# Nanobody substitutions against a DUF2007 domain-containing protein from Youngiibacter

Target sequence: MIMFWNKREVFVGASMNDFNRVMNDLAADGIYHTYKVVSNMEGRGRTGTFGVDPDLLRTYYVYVNRKDLEKALHLIGR

Starting nanobody, numbered sequentially along the chain: EVQLVESGGGVVQPGGSLRLSCVASRIISDPYLRAWYRQTPGNQRDWLATIYSDGDTDYADSVKGRFTVSRDNAKNTVYLQMNSLRPEDTALYYCRDFFYGYWGQGTLVTVSS

Predicted structure:
């Protein structure tokens, strides 16, 4: 399980393609993980220029249990 | 777009020390996430150490207590202080930026008597 005291960040980035690749790699090796997506502009009004920059405003995070950290980072860095 | 340049490698005797540097060619928004890896011929890259955006650090078991990662945000530089070097630490050392996924070219460390 991943709890606040054992959580370790193994990926942070703006690219959804890179995020999906990391998620797929961890899953293929059976490494339990969670993720978070942060948006500065999520839910801002439906008028005007809302959609001009959603990809630029999203940051993807991937977390593992600290016990899996070394295995995960070796895998991601290959 | 962003280039990472490692430096500080060289030849050192067992038990010696080196400090590696990793400089990014452009200031990236704070905070930065950087990791150090190393590679020997014919093998995959091995993770060594990570410094997180809040300044916390993690190390591979093989280098804990001997290697220290640190950061100077004003210089956009991450360091790897390597102490008590062993012949098995001989490798090409890379830094990686996790946010953009960039790698440096590597700096060679040779530990031999």
């Amino acid at each position: 399980m991943i709890m606040f005291w054992n959580k370790r960040e193994v990926f942070v980035g703006a690219s959804m393609n890179d995020f999906n690749r990391v998620m797929n790699d961890l899953a293929a090796d059976g490494i339990y993980h969670t993720y978070k997506v942060v948006s500065n502009m999520e839910g801002r009004g439906r008028t005007g220029t809302f959609g001009v920059d959603p990809d630029l405003l999203r940051t993807y995070y991937v977390y593992v249990n600290r016990k899996d950290l070394e295995k995960a980072l070796h895998l991601i860095g290959r | 777009e962003v280039q990472l340049v490692e430096s500080g490698g060289g030849v050192v005797q067992p038990g010696g020390s080196l400090r590696l540097s990793c400089v990014a060619s452009r200031i990236i928004s704070d905070p930065y996430l950087r990791a150090w890896y190393r590679q020997t011929p014919g093998n995959q890259r091995d993770w060594l150490a990570t410094i997180y955006s809040d300044g916390d650090t993690d190390y591979a078991d093989s280098v804990k207590g001997r290697f220290t990662v640190s950061r100077d945000n004003a210089k956009n530089t991450v360091y790897l202080q390597m102490n008590s070097l062993r012949p098995e630490d001989t490798a090409l050392y890379y830094c990686r930026d996790f946010f953009y996924g960039y790698w440096g070219q590597g700096t060679l460390v040779t530990v031999s008597s």

Every structure here is computed, and each substitution's effect is inferred from the predicted interface rather than measured.

## R96->K

Q: In the computational model, does R96->K tighten or loosen the complex?

A: It tightens it greatly, and this candidate becomes the template. In CDR3, R96 hydrogen-bonds to the backbone of target I76, whereas K96 makes no steady contact. Nearby, binder F98 trades packing on target L73 for I76, and binder D56 gains a salt bridge to target R8. The smaller lysine may let its neighbours settle better.

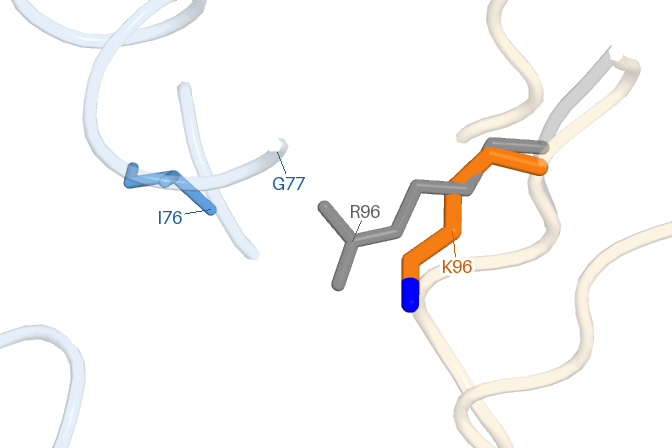
R96->K beside target I76 and G77, with the old side chain gray, the new one orange and target residues blue. Here and below, any dashes link polar atoms that lie close in one sampled model; the text counts only contacts that most of the models share.

## L33->M/F98->L/Y100->H

Q: What is the predicted verdict on L33->M/F98->L/Y100->H: tighter, looser or the same binding?

A: Much looser, with no reliable placement on the target. In the template, CDR1's L33 rests on target V12 and CDR3's F98 on target F11 and I76, while Y100 has no lasting contact. Disturbed hydrophobic packing is a plausible cause, but no single substitution can be blamed.

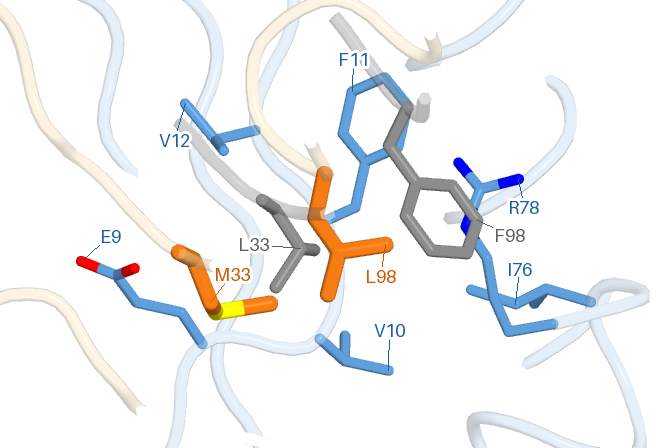
L33->M and F98->L with target E9 to V12, I76 and R78.

## L33->Y

Q: How would L33->Y change the modelled interaction?

A: It would weaken it severely, leaving no convincing bound arrangement. Binder L33 sits against V12 on a target strand, where a tyrosine ring may be too bulky.

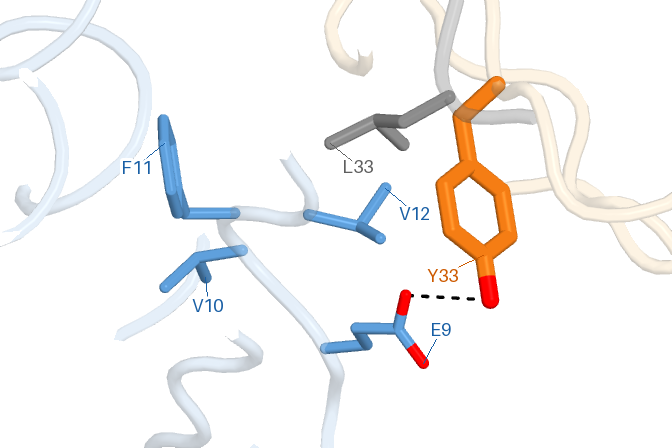
L33->Y beside target E9, V10, F11 and V12.

## Y32->D

Q: What is Y32->D expected to do to binding?

A: Diminish it sharply, and the binder's position becomes uncertain. Y32, in CDR1, also leans on target V12. A short, charged aspartate is probably a poor replacement for a ring against that nonpolar side chain.

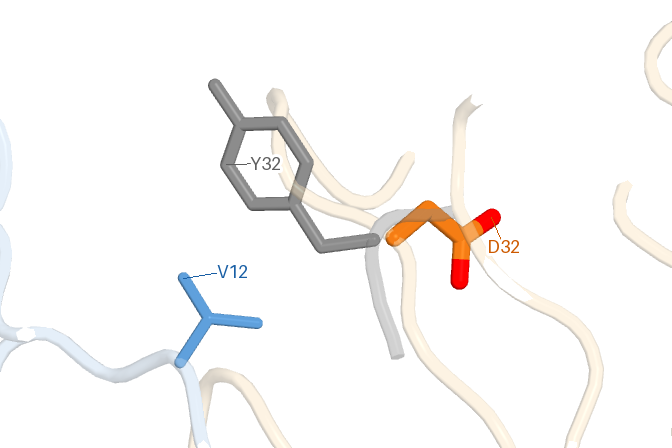
Y32->D near target V12, with the variant laid onto the template's pose.

## D56->E

Q: Does D56->E tighten or loosen the computed complex?

A: It loosens it greatly. In CDR2, D56 forms a salt bridge with target R8, but E56 only grazes that arginine. The charge is unchanged, so the extra length probably misplaces the carboxylate.

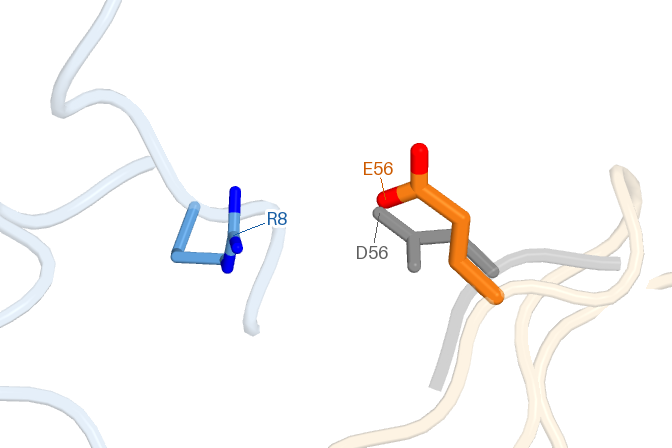
D56->E beside target R8.

## T57->D/D58->G/F99->L

Q: Is binding predicted to be tighter, looser or the same with T57->D/D58->G/F99->L?

A: Far looser, with no dependable docking. In the template's CDR2, T57 brushes target R8, while D58 forms a salt bridge with it and packs on target L69. CDR3's F99 covers target V12, G13 and A14 and makes backbone hydrogen bonds with V12 and A14. Both loops change together, so their effects cannot be separated.

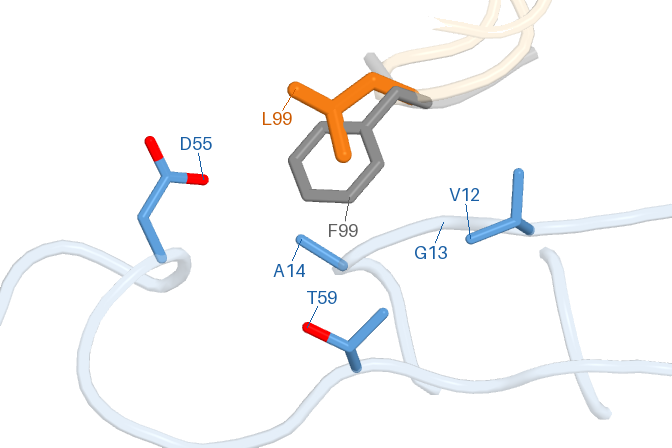
F99->L near target V12, G13, A14, D55 and T59, with the variant laid onto the template's pose.

## I28->D/P31->D/F98->Y

Q: How would I28->D/P31->D/F98->Y alter the predicted interaction?

A: It would weaken it drastically, and no trustworthy complex emerges. Binder I28 and P31 have no steady target contact, though aspartates there could reshape CDR1. Y98 adds a hydroxyl to a ring that packs on hydrophobic target F11 and I76. Either effect could be responsible.

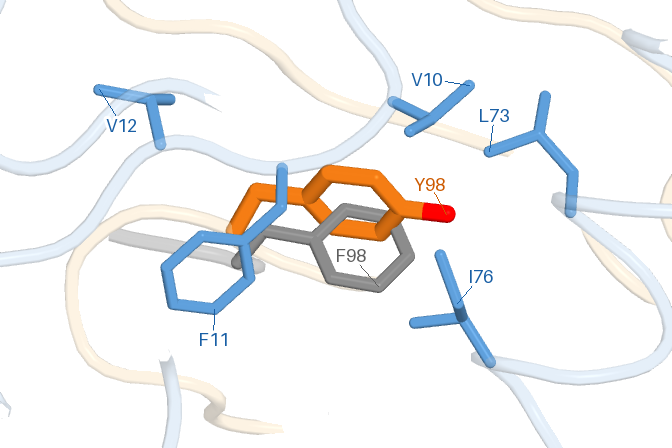
F98->Y with target V10, F11, V12, L73 and I76.

## F99->G

Q: What is F99->G likely to do to binding in the model?

A: Diminish it greatly, leaving the binder without a settled position. Glycine keeps the backbone groups that pair with target V12 and A14, but removes the side chain covering that stretch. Lost packing and a floppier CDR3 probably both contribute.

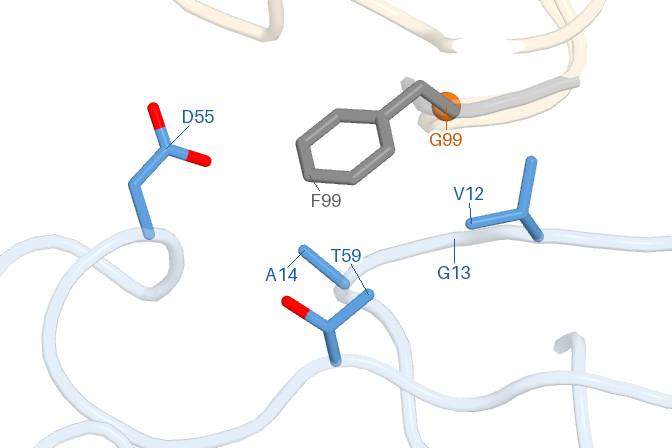
F99->G near target V12, G13, A14, D55 and T59, with the variant laid onto the template's pose.

## Y52->Q

Q: In the model, does Y52->Q tighten or loosen the complex?

A: It tightens it, and Q52 joins K96 in the template. This CDR2 glutamine keeps tyrosine's packing and hydrogen bond to the backbone at target E9, and also packs on target R8. Binder S53 gains hydrogen bonds to E9, although binder D56 loses its salt bridge. A slimmer polar side chain may fit this charged end of the strand better.

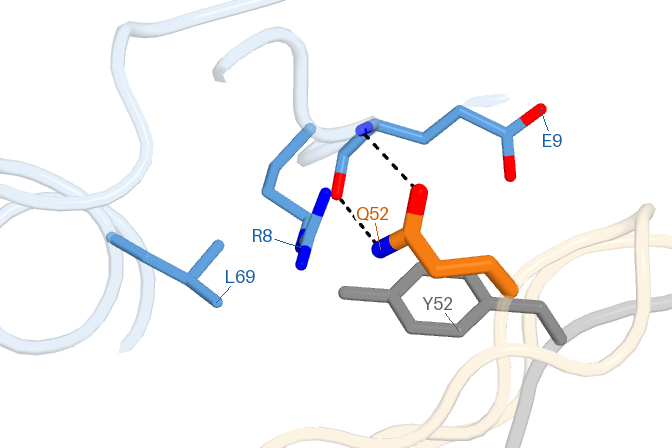
Y52->Q with target R8, E9 and L69.

## L33->Q

Q: What is the computed verdict on L33->Q: tighter, looser or the same?

A: Much looser. Binder L33 now lies along target E9, V10, F11 and V12. Q33 gives up that packing for a hydrogen bond to the E9 backbone, and binder S53 loses its backbone bond to E9. With these neighbours, the polar contact apparently cannot repay the lost packing.

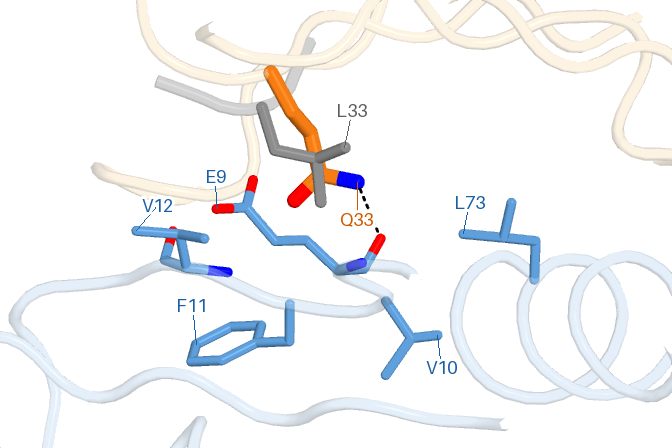
L33->Q with target E9 to V12 and L73.

## Y100->R

Q: How would Y100->R change the modelled interaction?

A: It likely wouldn't, so the template keeps Y100. This CDR3 tyrosine only skims target D18 and L56, while R100 forms a salt bridge with target D53. An ion pair at the rim may gain little over contact with water.

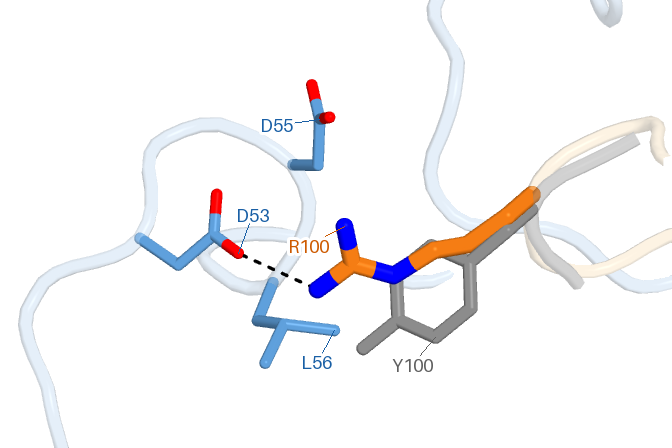
Y100->R near target D53, D55 and L56.

## L33->F

Q: What is L33->F predicted to do to binding?

A: Diminish it severely, with no credible placement of the binder. Phenylalanine is hydrophobic like leucine, yet fares as poorly as tyrosine. The space against target E9 to V12 seems unsuited to an aromatic ring.

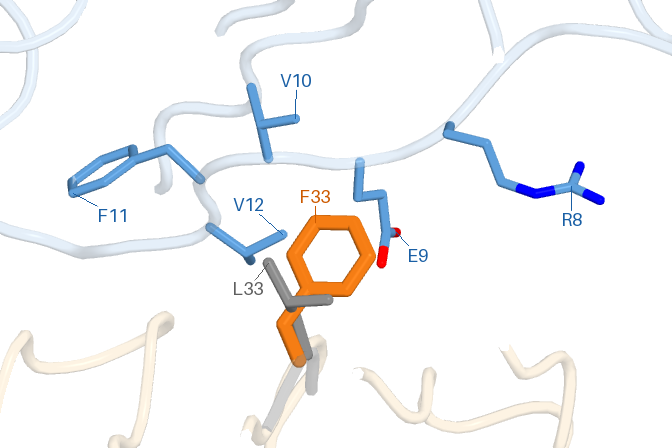
L33->F near target R8 to V12, with the variant laid onto the template's pose.

## D58->L

Q: Does D58->L tighten or loosen the predicted complex?

A: It loosens it greatly. L58 preserves the binder's packing on target R8 and L69 but loses aspartate's salt bridges to target R8 and R66. Binder D56 regains its bridge to R8 without rescuing the candidate, suggesting that the charge at position 58 itself matters.

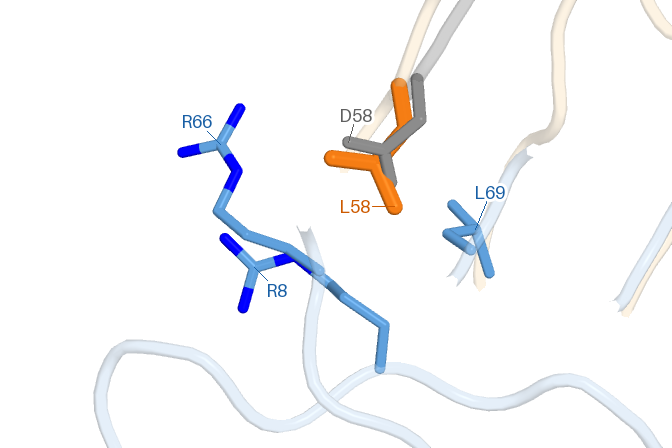
D58->L with target R8, R66 and L69.

## L33->Q/T50->I/S53->T

Q: Is modelled binding tighter, looser or the same with L33->Q/T50->I/S53->T?

A: Tighter, and all three substitutions enter the template. Q33 now hydrogen-bonds to the backbone of target E9 and V12 while retaining leucine's packing on F11 and V12. In CDR2, I50 packs on target L73, which T50 hardly reaches, and T53 gives up serine's hydrogen bonds to target E9. Binder D56 recovers its salt bridge to target R8, and framework R45 and D46 gain contacts with target R78 and H74, respectively.

Because L33->Q alone is so damaging in the same template, one or both CDR2 substitutions must make the difference, perhaps by seating the glutamine better.

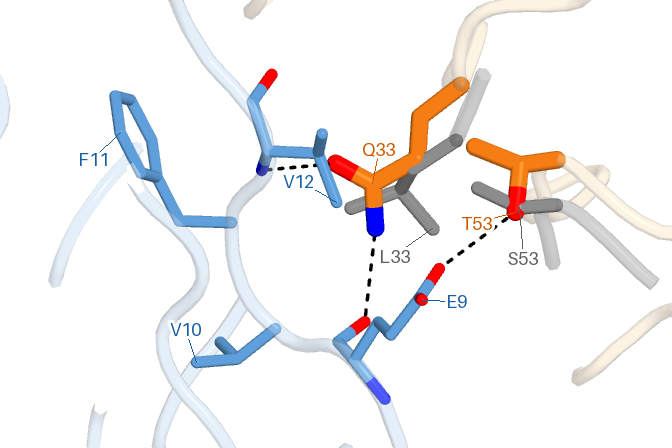
L33->Q and S53->T with target E9, V10, F11 and V12.

## F99->R

Q: How would F99->R change the computed interaction?

A: It would leave it about the same, and the template keeps F99. R99 preserves the backbone bonds to target V12 and A14 and the packing on G13 and A14, adding packing and a hydrogen bond to target T59. Arginine's long stem can apparently stand in for the ring.

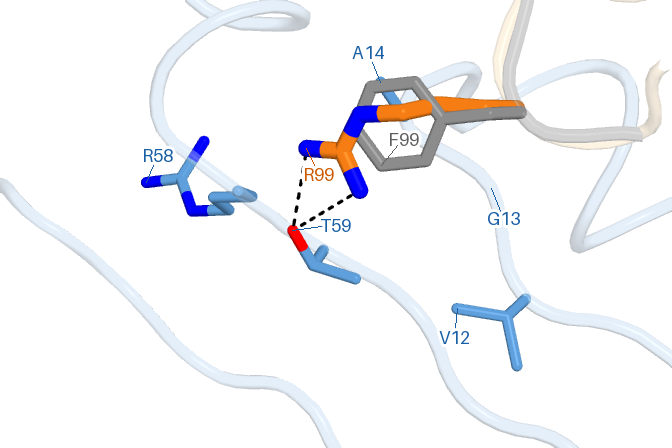
F99->R with target V12, G13, A14, R58 and T59.

## G101->E

Q: What is G101->E expected to do to binding?

A: Diminish it, so G101 stays. This CDR3 glycine scarcely meets target D18. Glutamate gains a salt bridge to target R21 but presses against the negatively charged D18, and repulsion plausibly outweighs the gain.

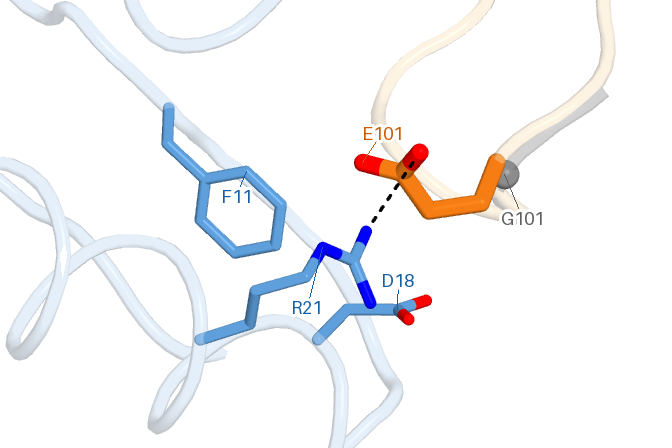
G101->E with target F11, D18 and R21.

## F99->Q

Q: In the model, does F99->Q tighten or loosen the complex?

A: It loosens it, and F99 stays. Q99 keeps the backbone bond to target A14 but loses the one to V12, along with the packing on G13 and A14. Taken with glycine and arginine, this suggests that the position needs a side chain large enough to cover that stretch.

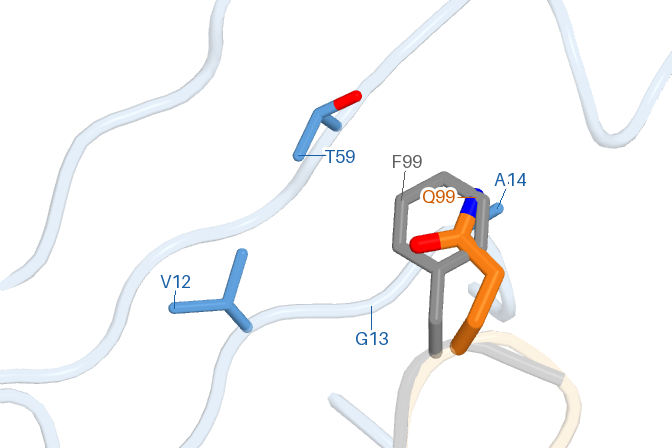
F99->Q with target V12, G13, A14 and T59.

## The best design

The best design carries L33->Q/T50->I/Y52->Q/S53->T/R96->K. It has a confidently modelled interface and is predicted to bind far better than the starting nanobody.

Its sequence: EVQLVESGGGVVQPGGSLRLSCVASRIISDPYQRAWYRQTPGNQRDWLAIIQTDGDTDYADSVKGRFTVSRDNAKNTVYLQMNSLRPEDTALYYCKDFFYGYWGQGTLVTVSS

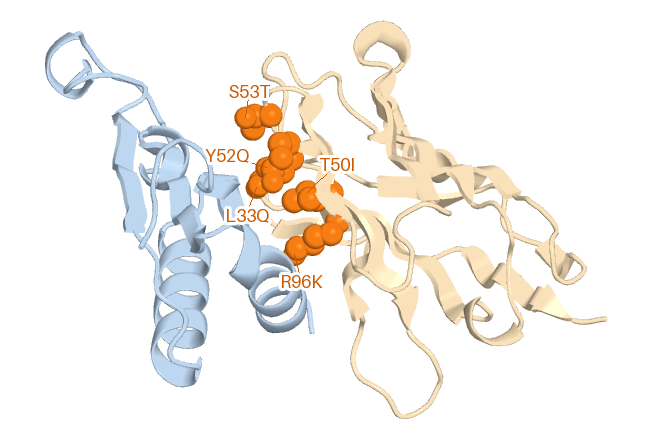
The whole final complex, with the target pale blue, the binder pale orange and side chains that differ from the start as orange spheres.

## What this target wants from a binder

Along the target's strand and adjoining loop, from R8 to A14, the predictions favor backbone hydrogen bonds supported by packing. Binder Q33 and Q52 bond to the strand's backbone, though Q33 is favored over leucine only in the company of I50 and T53. Position 99 needs a large side chain, phenylalanine or arginine, and position 32 prefers tyrosine to aspartate. Target R8 favors aspartates at binder positions 56 and 58.

On the target helix from L69 to G77, the models favor hydrophobic and aromatic cover from binder Y37, W47, I50, F98 and W103, with F98 also reaching target F11. Lysine is preferred to arginine at binder position 96, despite making no steady contact.

The predictions argue against aromatic rings at binder position 33, glutamate at 56, leucine at 58, glycine or glutamine at 99, and glutamate at 101 beside target D18. An added salt bridge at the rim, as with binder R100, brings no predicted gain by itself.